The target is a bacterial DUF3467 domain-containing protein, with this sequence: MDQQRQDPAPGQVQIKADEKELMGLYSNLLMIHHNVEEFTLNFIYIFPNGTQGKLLGSMIVSPGHAKRIWRALGENIARYEAQFGTIKEAPEPAPAPNVGFVQ

The starting design is a 93-residue minibinder: NNEERFKLLKVFVKSIEDKEERKEILEKLEEKYEKGELDENKFEELSRLFRIYIHAKSQLEYMKEDPEPSEEFIKEKKEKIKEAIEKIKKVLQ

Backbone model:
């Protein structure tokens, strides 16, 4: 069996990723803030019984890209609901918006 | 395509902590792929099961930083880990 290597098609995007990044991080809270220049998306894991959590990652994007993210997420939620039914959200409120970060 | 999906599953296998289970599952995964026995349903099921495993394992790691860890929550995640591995082995048998 000869070894086949596929070259990328014209216009195709290639993304480098470390194996750790491909495994992903489980997040249960997103905190967003912005200024005129940028949006910050803080992905957090909030502990089940605590008032504390762990910042998993902070993504900083332009306002234009934040808008693209919002649209992409909405489109994907719509496809999910078309296939699997309406998403039922937990009734429990999110943590208070004034989350403080510590070292 | 199936080659990219296979490569991703091999990355997921590396998340298995037990060296002997990791080796066993990797060998069976490679065998099934080379024989063309990983159809669309099996690719989807394996990906789902590995994600369950990885997410539960991540939550257990996060719990090391929880000042008031819940024994019930920890037990629940350990059970999910065991169930996921068993189901992965069944898909690959």
């Amino acid at each position: 069996m000869d070894q086949q290597r596929q070259d990328p098609a014209p216009g195709q995007v290639q993304i480098k990723a470390d194996e750790k990044e491909l495994m992903g991080l489980y997040s249960n809270l997103l905190m967003i803030h912005h200024n005129v220049e940028e949006f910050t998306l803080n992905f957090i894991y909030i502990f089940p019984n605590g008032t504390q959590g762990k910042l998993l990652g902070s993504m900083i994007v332009s306002p234009g890209h934040a808008k693209r993210i919002w649209r992409a997420l909405g489109e994907n939620i719509a496809r999910y609901e078309a296939q699997f039914g309406t998403i039922k959200e937990a009734p429990e409120p999110a943590p208070a918006p004034n989350v403080g970060f510590v070292q | 395509n199936n080659e990219e999906r296979f490569k991703l599953l091999k990355v997921f296998v590396k998340s298995i902590e037990d060296k002997e289970e990791r080796k066993e599952i990797l060998e069976k995964l490679e065998e099934k792929y080379e024989k063309g026995e990983l159809d669309e349903n099996k690719f989807e099921e394996l990906s789902r099961l590995f994600r369950i495993y990885i997410h539960a394992k991540s939550q257990l790691e996060y719990m090391k930083e929880d000042p008031e860890p819940s024994e019930e929550f920890i037990k629940e995640k350990k059970e999910k880990i065991k169930e996921a591995i068993e189901k992965i082995k069944k898909v690959l048998q």

Binder helix 1 lies against the target's helical residues E19, L22 and M23. Binder helix 3 runs past the target's Y26 loop to strand residues Y45, K54 and L56, while the following loop and helix 4 meet the target's F47, P48 and Q52. All structures and binding outcomes here are computed predictions, with no experimental measurements behind them. Every substitution is made in the binder, on the best design so far.

Problem: Determine whether the E68F variant retains, exceeds, or falls short of the starting design's predicted binding.

Solution: It roughly retains it. Loop residue E68 only grazes target N49. F68 hydrogen-bonds to N49, but through backbone, which needs no aromatic ring. E68 stays.

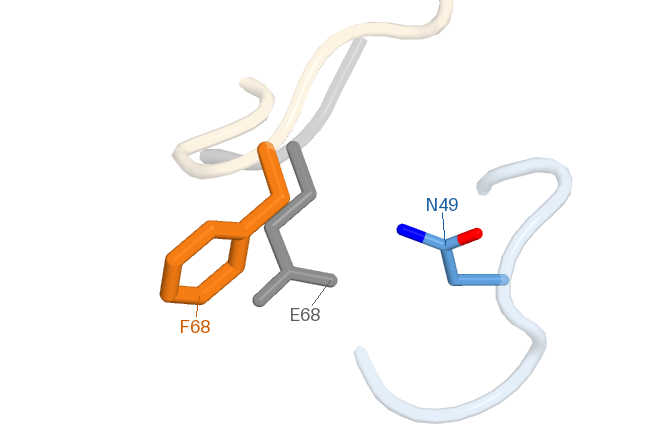
E68F beside target N49, with the old side chain gray, the new one orange and target residues blue. Throughout, dashed lines are the polar contacts of just the one model drawn; the text goes by what most predictions agree on, which may be fewer bonds.

Problem: Is this binder improved by I54F?

Solution: It appears not; predicted binding worsens. I54, in helix 3, rests against target M23. With F54 there is no reliable model of the complex, so the ring's being too bulky is only a guess. I54 is kept.

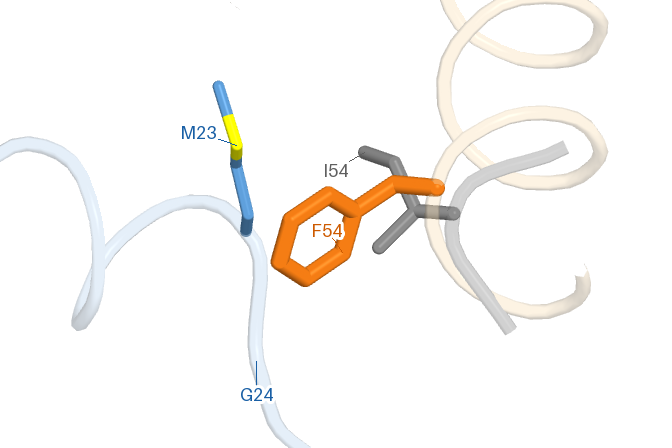
I54F with target M23 and G24.

Problem: In which direction does M63L push predicted binding?

Solution: Upward. M63, in helix 3, packs against target P48, and L63 reaches Y45 as well. Branched leucine probably fits these nonpolar rings better than flexible methionine does. M63L is carried forward.

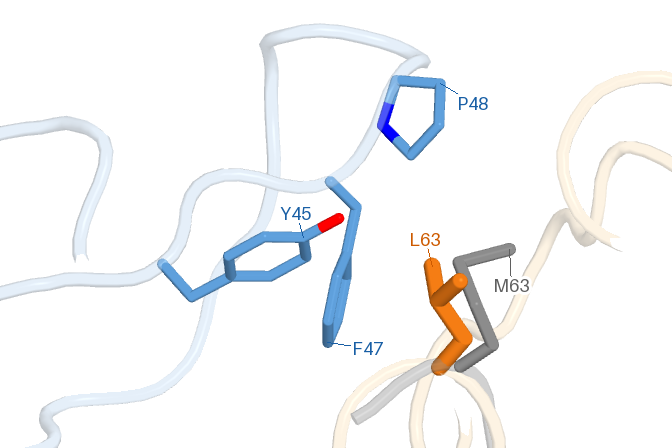
M63L with target Y45, F47 and P48.

Problem: Determine whether H55N retains, exceeds, or falls short of the computed binding of the best design so far.

Solution: It exceeds it. Histidine and asparagine both lie against target Y26 from helix 3, and binder L63 loses its contact with target P48, so the contacts do not explain the gain. H55N is carried forward.

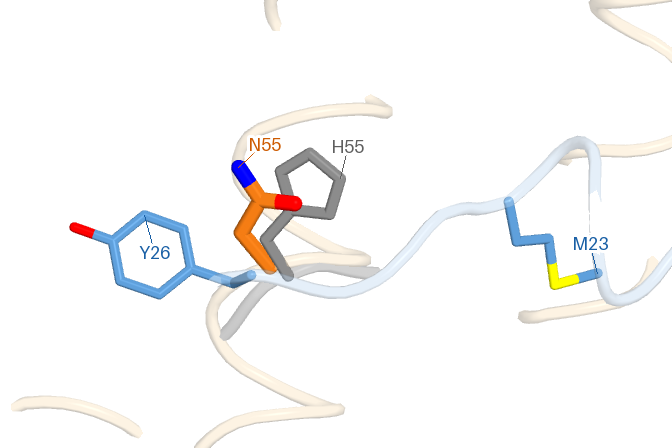
H55N with target M23 and Y26.

Problem: Does Q59W improve this binder?

Solution: It appears not; predicted binding worsens sharply. Q59, in helix 3, packs against target Y26 and Y45 and hydrogen-bonds to Y45. The W59 variant cannot be placed on the target with confidence. Tryptophan may be too large to sit by these tyrosines and keep the bond. Q59 remains.

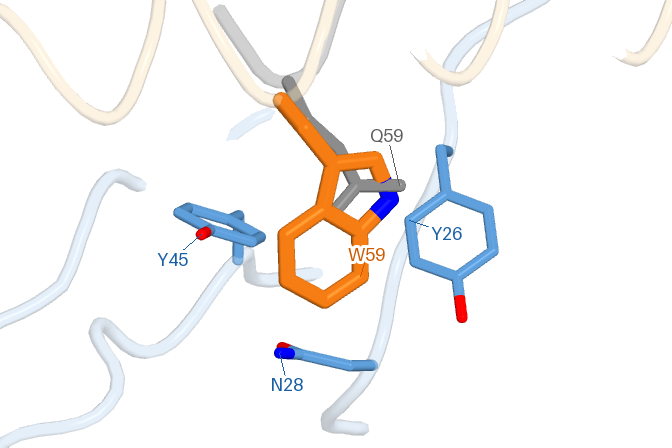
Q59W with target Y26, N28 and Y45.

Problem: Which way does S58Q move modelled binding?

Solution: Upward. S58, in helix 3, has no lasting contact with the target. Q58 hydrogen-bonds to the backbone of target G24 and Y26, and binder L63 regains target P48. The longer side chain seems to span a gap that serine cannot. S58Q is carried forward.

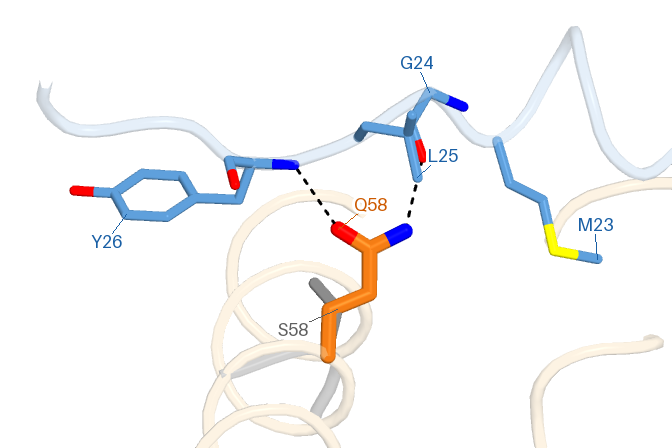
S58Q with target M23, G24, L25 and Y26.

Problem: Determine whether E68N retains, exceeds, or falls short of the current predicted binding.

Solution: It roughly retains it. Like glutamate, asparagine only brushes target N49. With acidic, aromatic and neutral polar residues faring alike, this loop side chain probably contributes little. E68 stays.

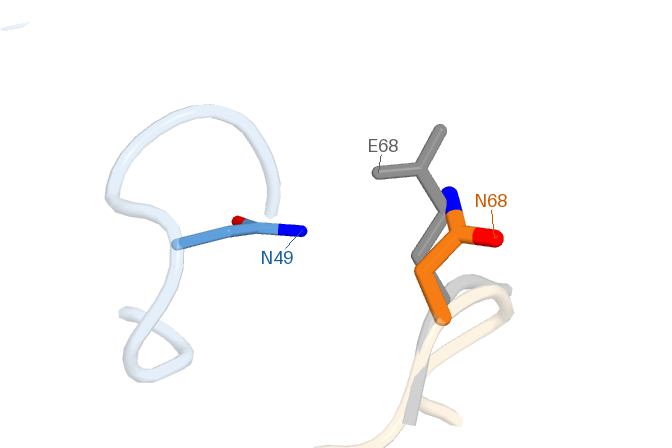
E68N beside target N49.

Problem: Is this binder improved by V11W?

Solution: It appears not; computed binding worsens. Both side chains pack against target E19 and L22 from helix 1. Tryptophan finds no new partner, and its bulk may crowd the helices, though the contacts do not show this. V11 is kept.

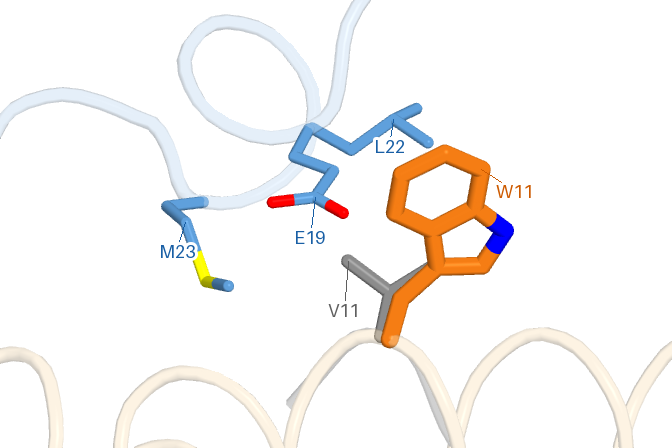
V11W with target E19, L22 and M23.

Problem: In which direction does D66V push predicted binding?

Solution: Downward. Valine, like aspartate, meets target F47 from the binder's loop, but its neighbors rearrange. Binder Y62 and L63 gain contact with F47, while L63 loses target Y45 and P48, and binder P67 loses F47. Aspartate may support a loop shape that keeps these neighbors seated. D66 stays.

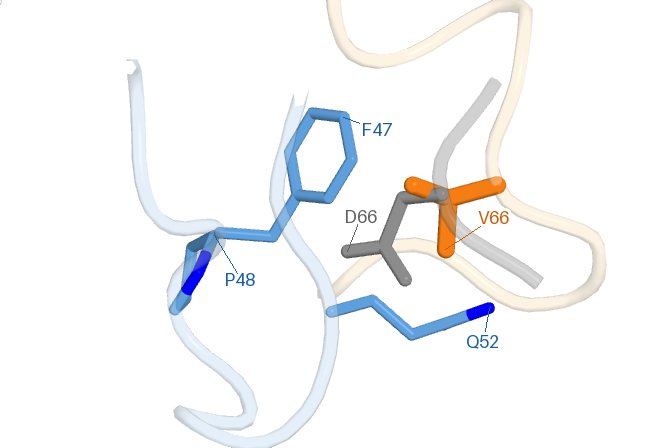
D66V with target F47, P48 and Q52.

Problem: Determine whether Q58L retains, exceeds, or falls short of the modelled binding of the best design so far.

Solution: It roughly retains it. Leucine gives up glutamine's hydrogen bonds to the target backbone and packs against target L25 and Y26 instead, while binder Y62 adds packing on Y26. Nonpolar contact apparently makes up for the lost bonds, suggesting that reaching this target loop matters more than polarity. Q58 remains.

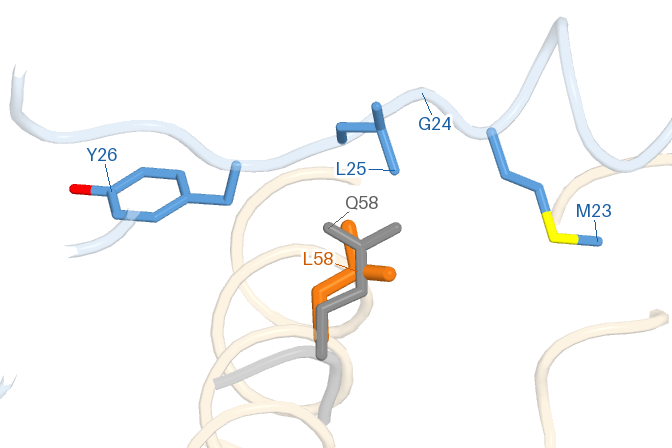
Q58L with target M23, G24, L25 and Y26.

Problem: Does E65K improve this binder?

Solution: It appears not; predicted binding falls steeply. E65, at the end of helix 3, lies against target K54 and forms a salt bridge with it. K65 loses both interactions and only skims target F47. Replacing attraction with like charges is the probable cause. E65 is kept.

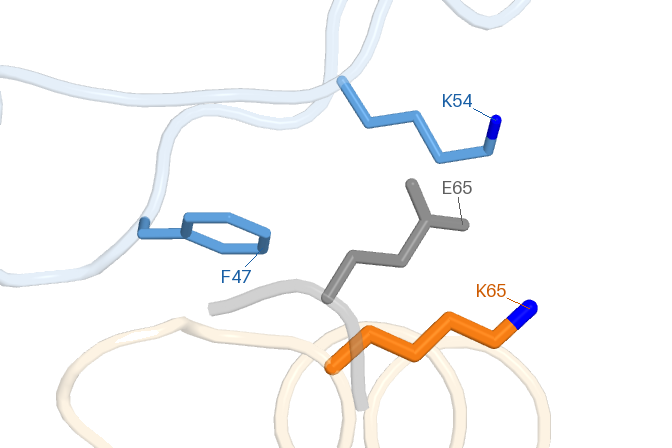
E65K with target F47 and K54.

Problem: Which way does D66L move computed binding?

Solution: Downward, and by a lot. Leucine keeps aspartate's contact with target F47 and adds Q52, and binder Y62 gains F47. However, binder L63 loses target Y45, and binder P67 loses F47 and Q52. As with valine, a hydrophobic residue here seems to unseat its neighbors. D66 stays.

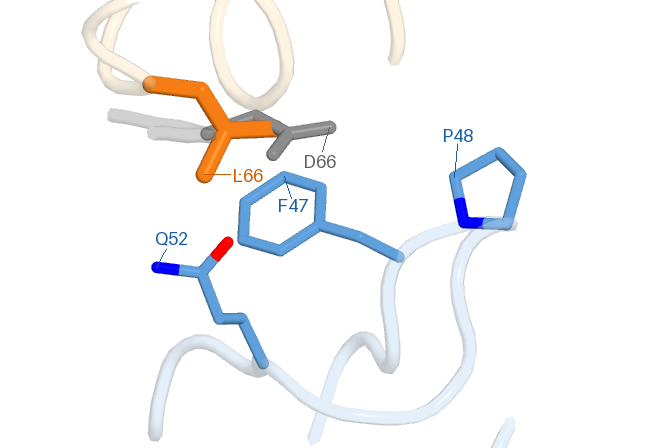
D66L with target F47, P48 and Q52.

Problem: Determine whether K7R retains, exceeds, or falls short of the current predicted binding.

Solution: It roughly retains it. Neither lysine nor arginine engages the target consistently from this spot in helix 1, and the positive charge is preserved. K7 remains.

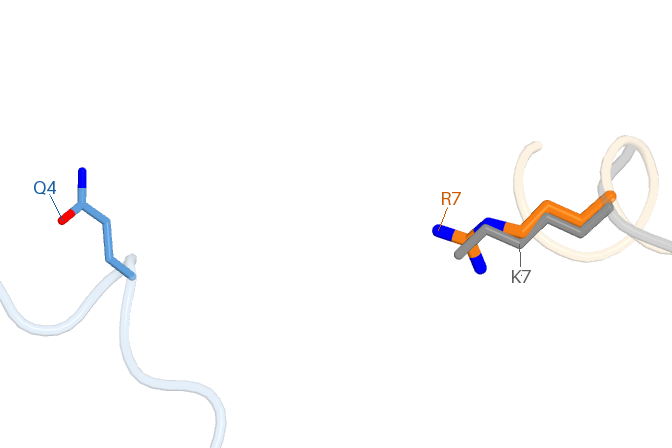
K7R with target Q4.

Problem: Is this binder improved by L8V?

Solution: It appears not; predicted binding hardly changes. L8, in helix 1, packs against target L22, and the shorter valine loses that contact. The contact therefore seems dispensable. L8 is kept.

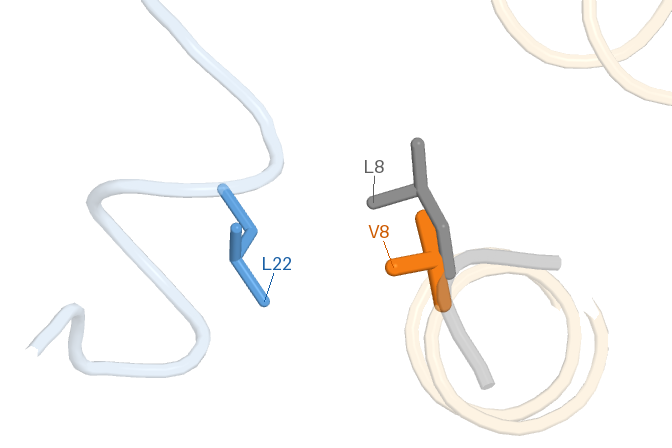
L8V with target L22.

Problem: In which direction does Q59E push modelled binding?

Solution: Nowhere; it stays about level. Glutamate preserves glutamine's packing against target Y26 and Y45 and its hydrogen bond to Y45. Set beside the tryptophan result, this suggests that shape and hydrogen bonding count for more here than charge. Q59 stays.

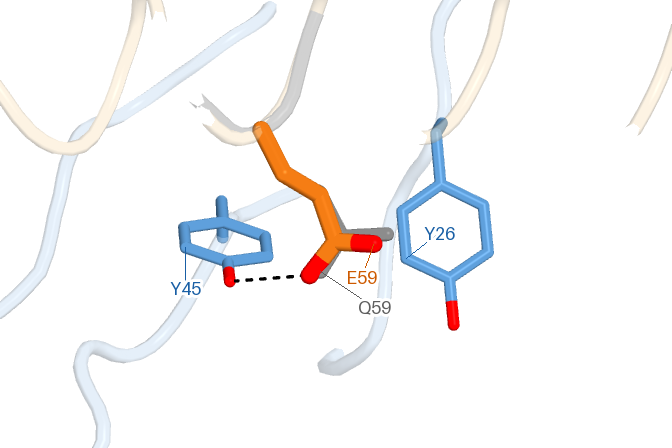
Q59E with target Y26 and Y45.

Problem: Determine whether Y62M retains, exceeds, or falls short of the predicted binding of the best design so far.

Solution: It falls short. Y62, in helix 3, packs against target Y45 and L56 and hydrogen-bonds to the backbone of Y26. Methionine keeps only the Y45 contact. Both tyrosine's ring and its hydroxyl may matter, but this step cannot separate them. Y62 remains.

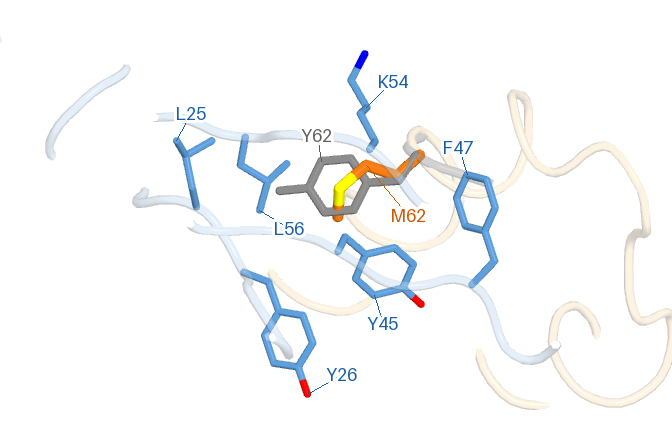
Y62M with target L25, Y26, Y45, F47, K54 and L56.

The best design overall carries H55N/S58Q/M63L. It is predicted to bind far better than the starting design, with a confidently modelled interface. Its sequence is: NNEERFKLLKVFVKSIEDKEERKEILEKLEEKYEKGELDENKFEELSRLFRIYINAKQQLEYLKEDPEPSEEFIKEKKEKIKEAIEKIKKVLQ

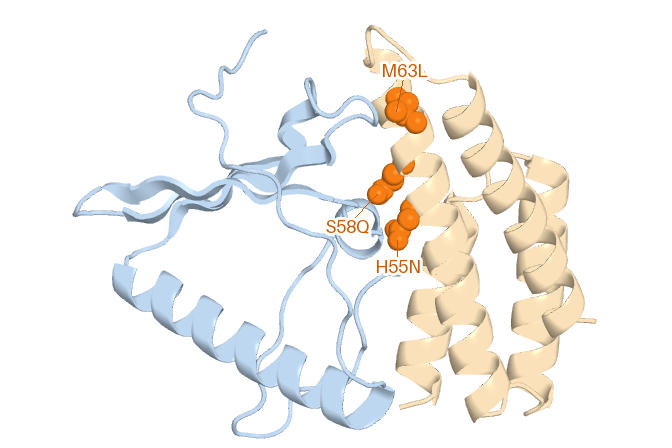
The whole final complex, with the target pale blue, the binder pale orange and side chains that differ from the start as orange spheres.

The predictions favor a binder whose helix 3 fits closely along the target's Y26 loop and neighboring strands. At binder position 55, they prefer asparagine to histidine. Position 58 wants enough length to reach the target loop, with glutamine and leucine about equal, and position 59 suits glutamine or glutamate bonded to target Y45. Tyrosine at 62 links the target's loop and strands, leucine at 63 covers target Y45 and P48, and glutamate at 65 pairs with target K54.

Binder K14 with target E19, R51 with target M23, and P67 and F73 on the target's F47–P48 loop also hold their contacts, though none is varied here. Binder positions 7, 8 and 68 tolerate the substitutions tried. The predictions argue against large aromatic residues at binder positions 11, 54 and 59, methionine at 62, a positive charge at 65, and hydrophobic replacements for D66, even when these add contacts of their own.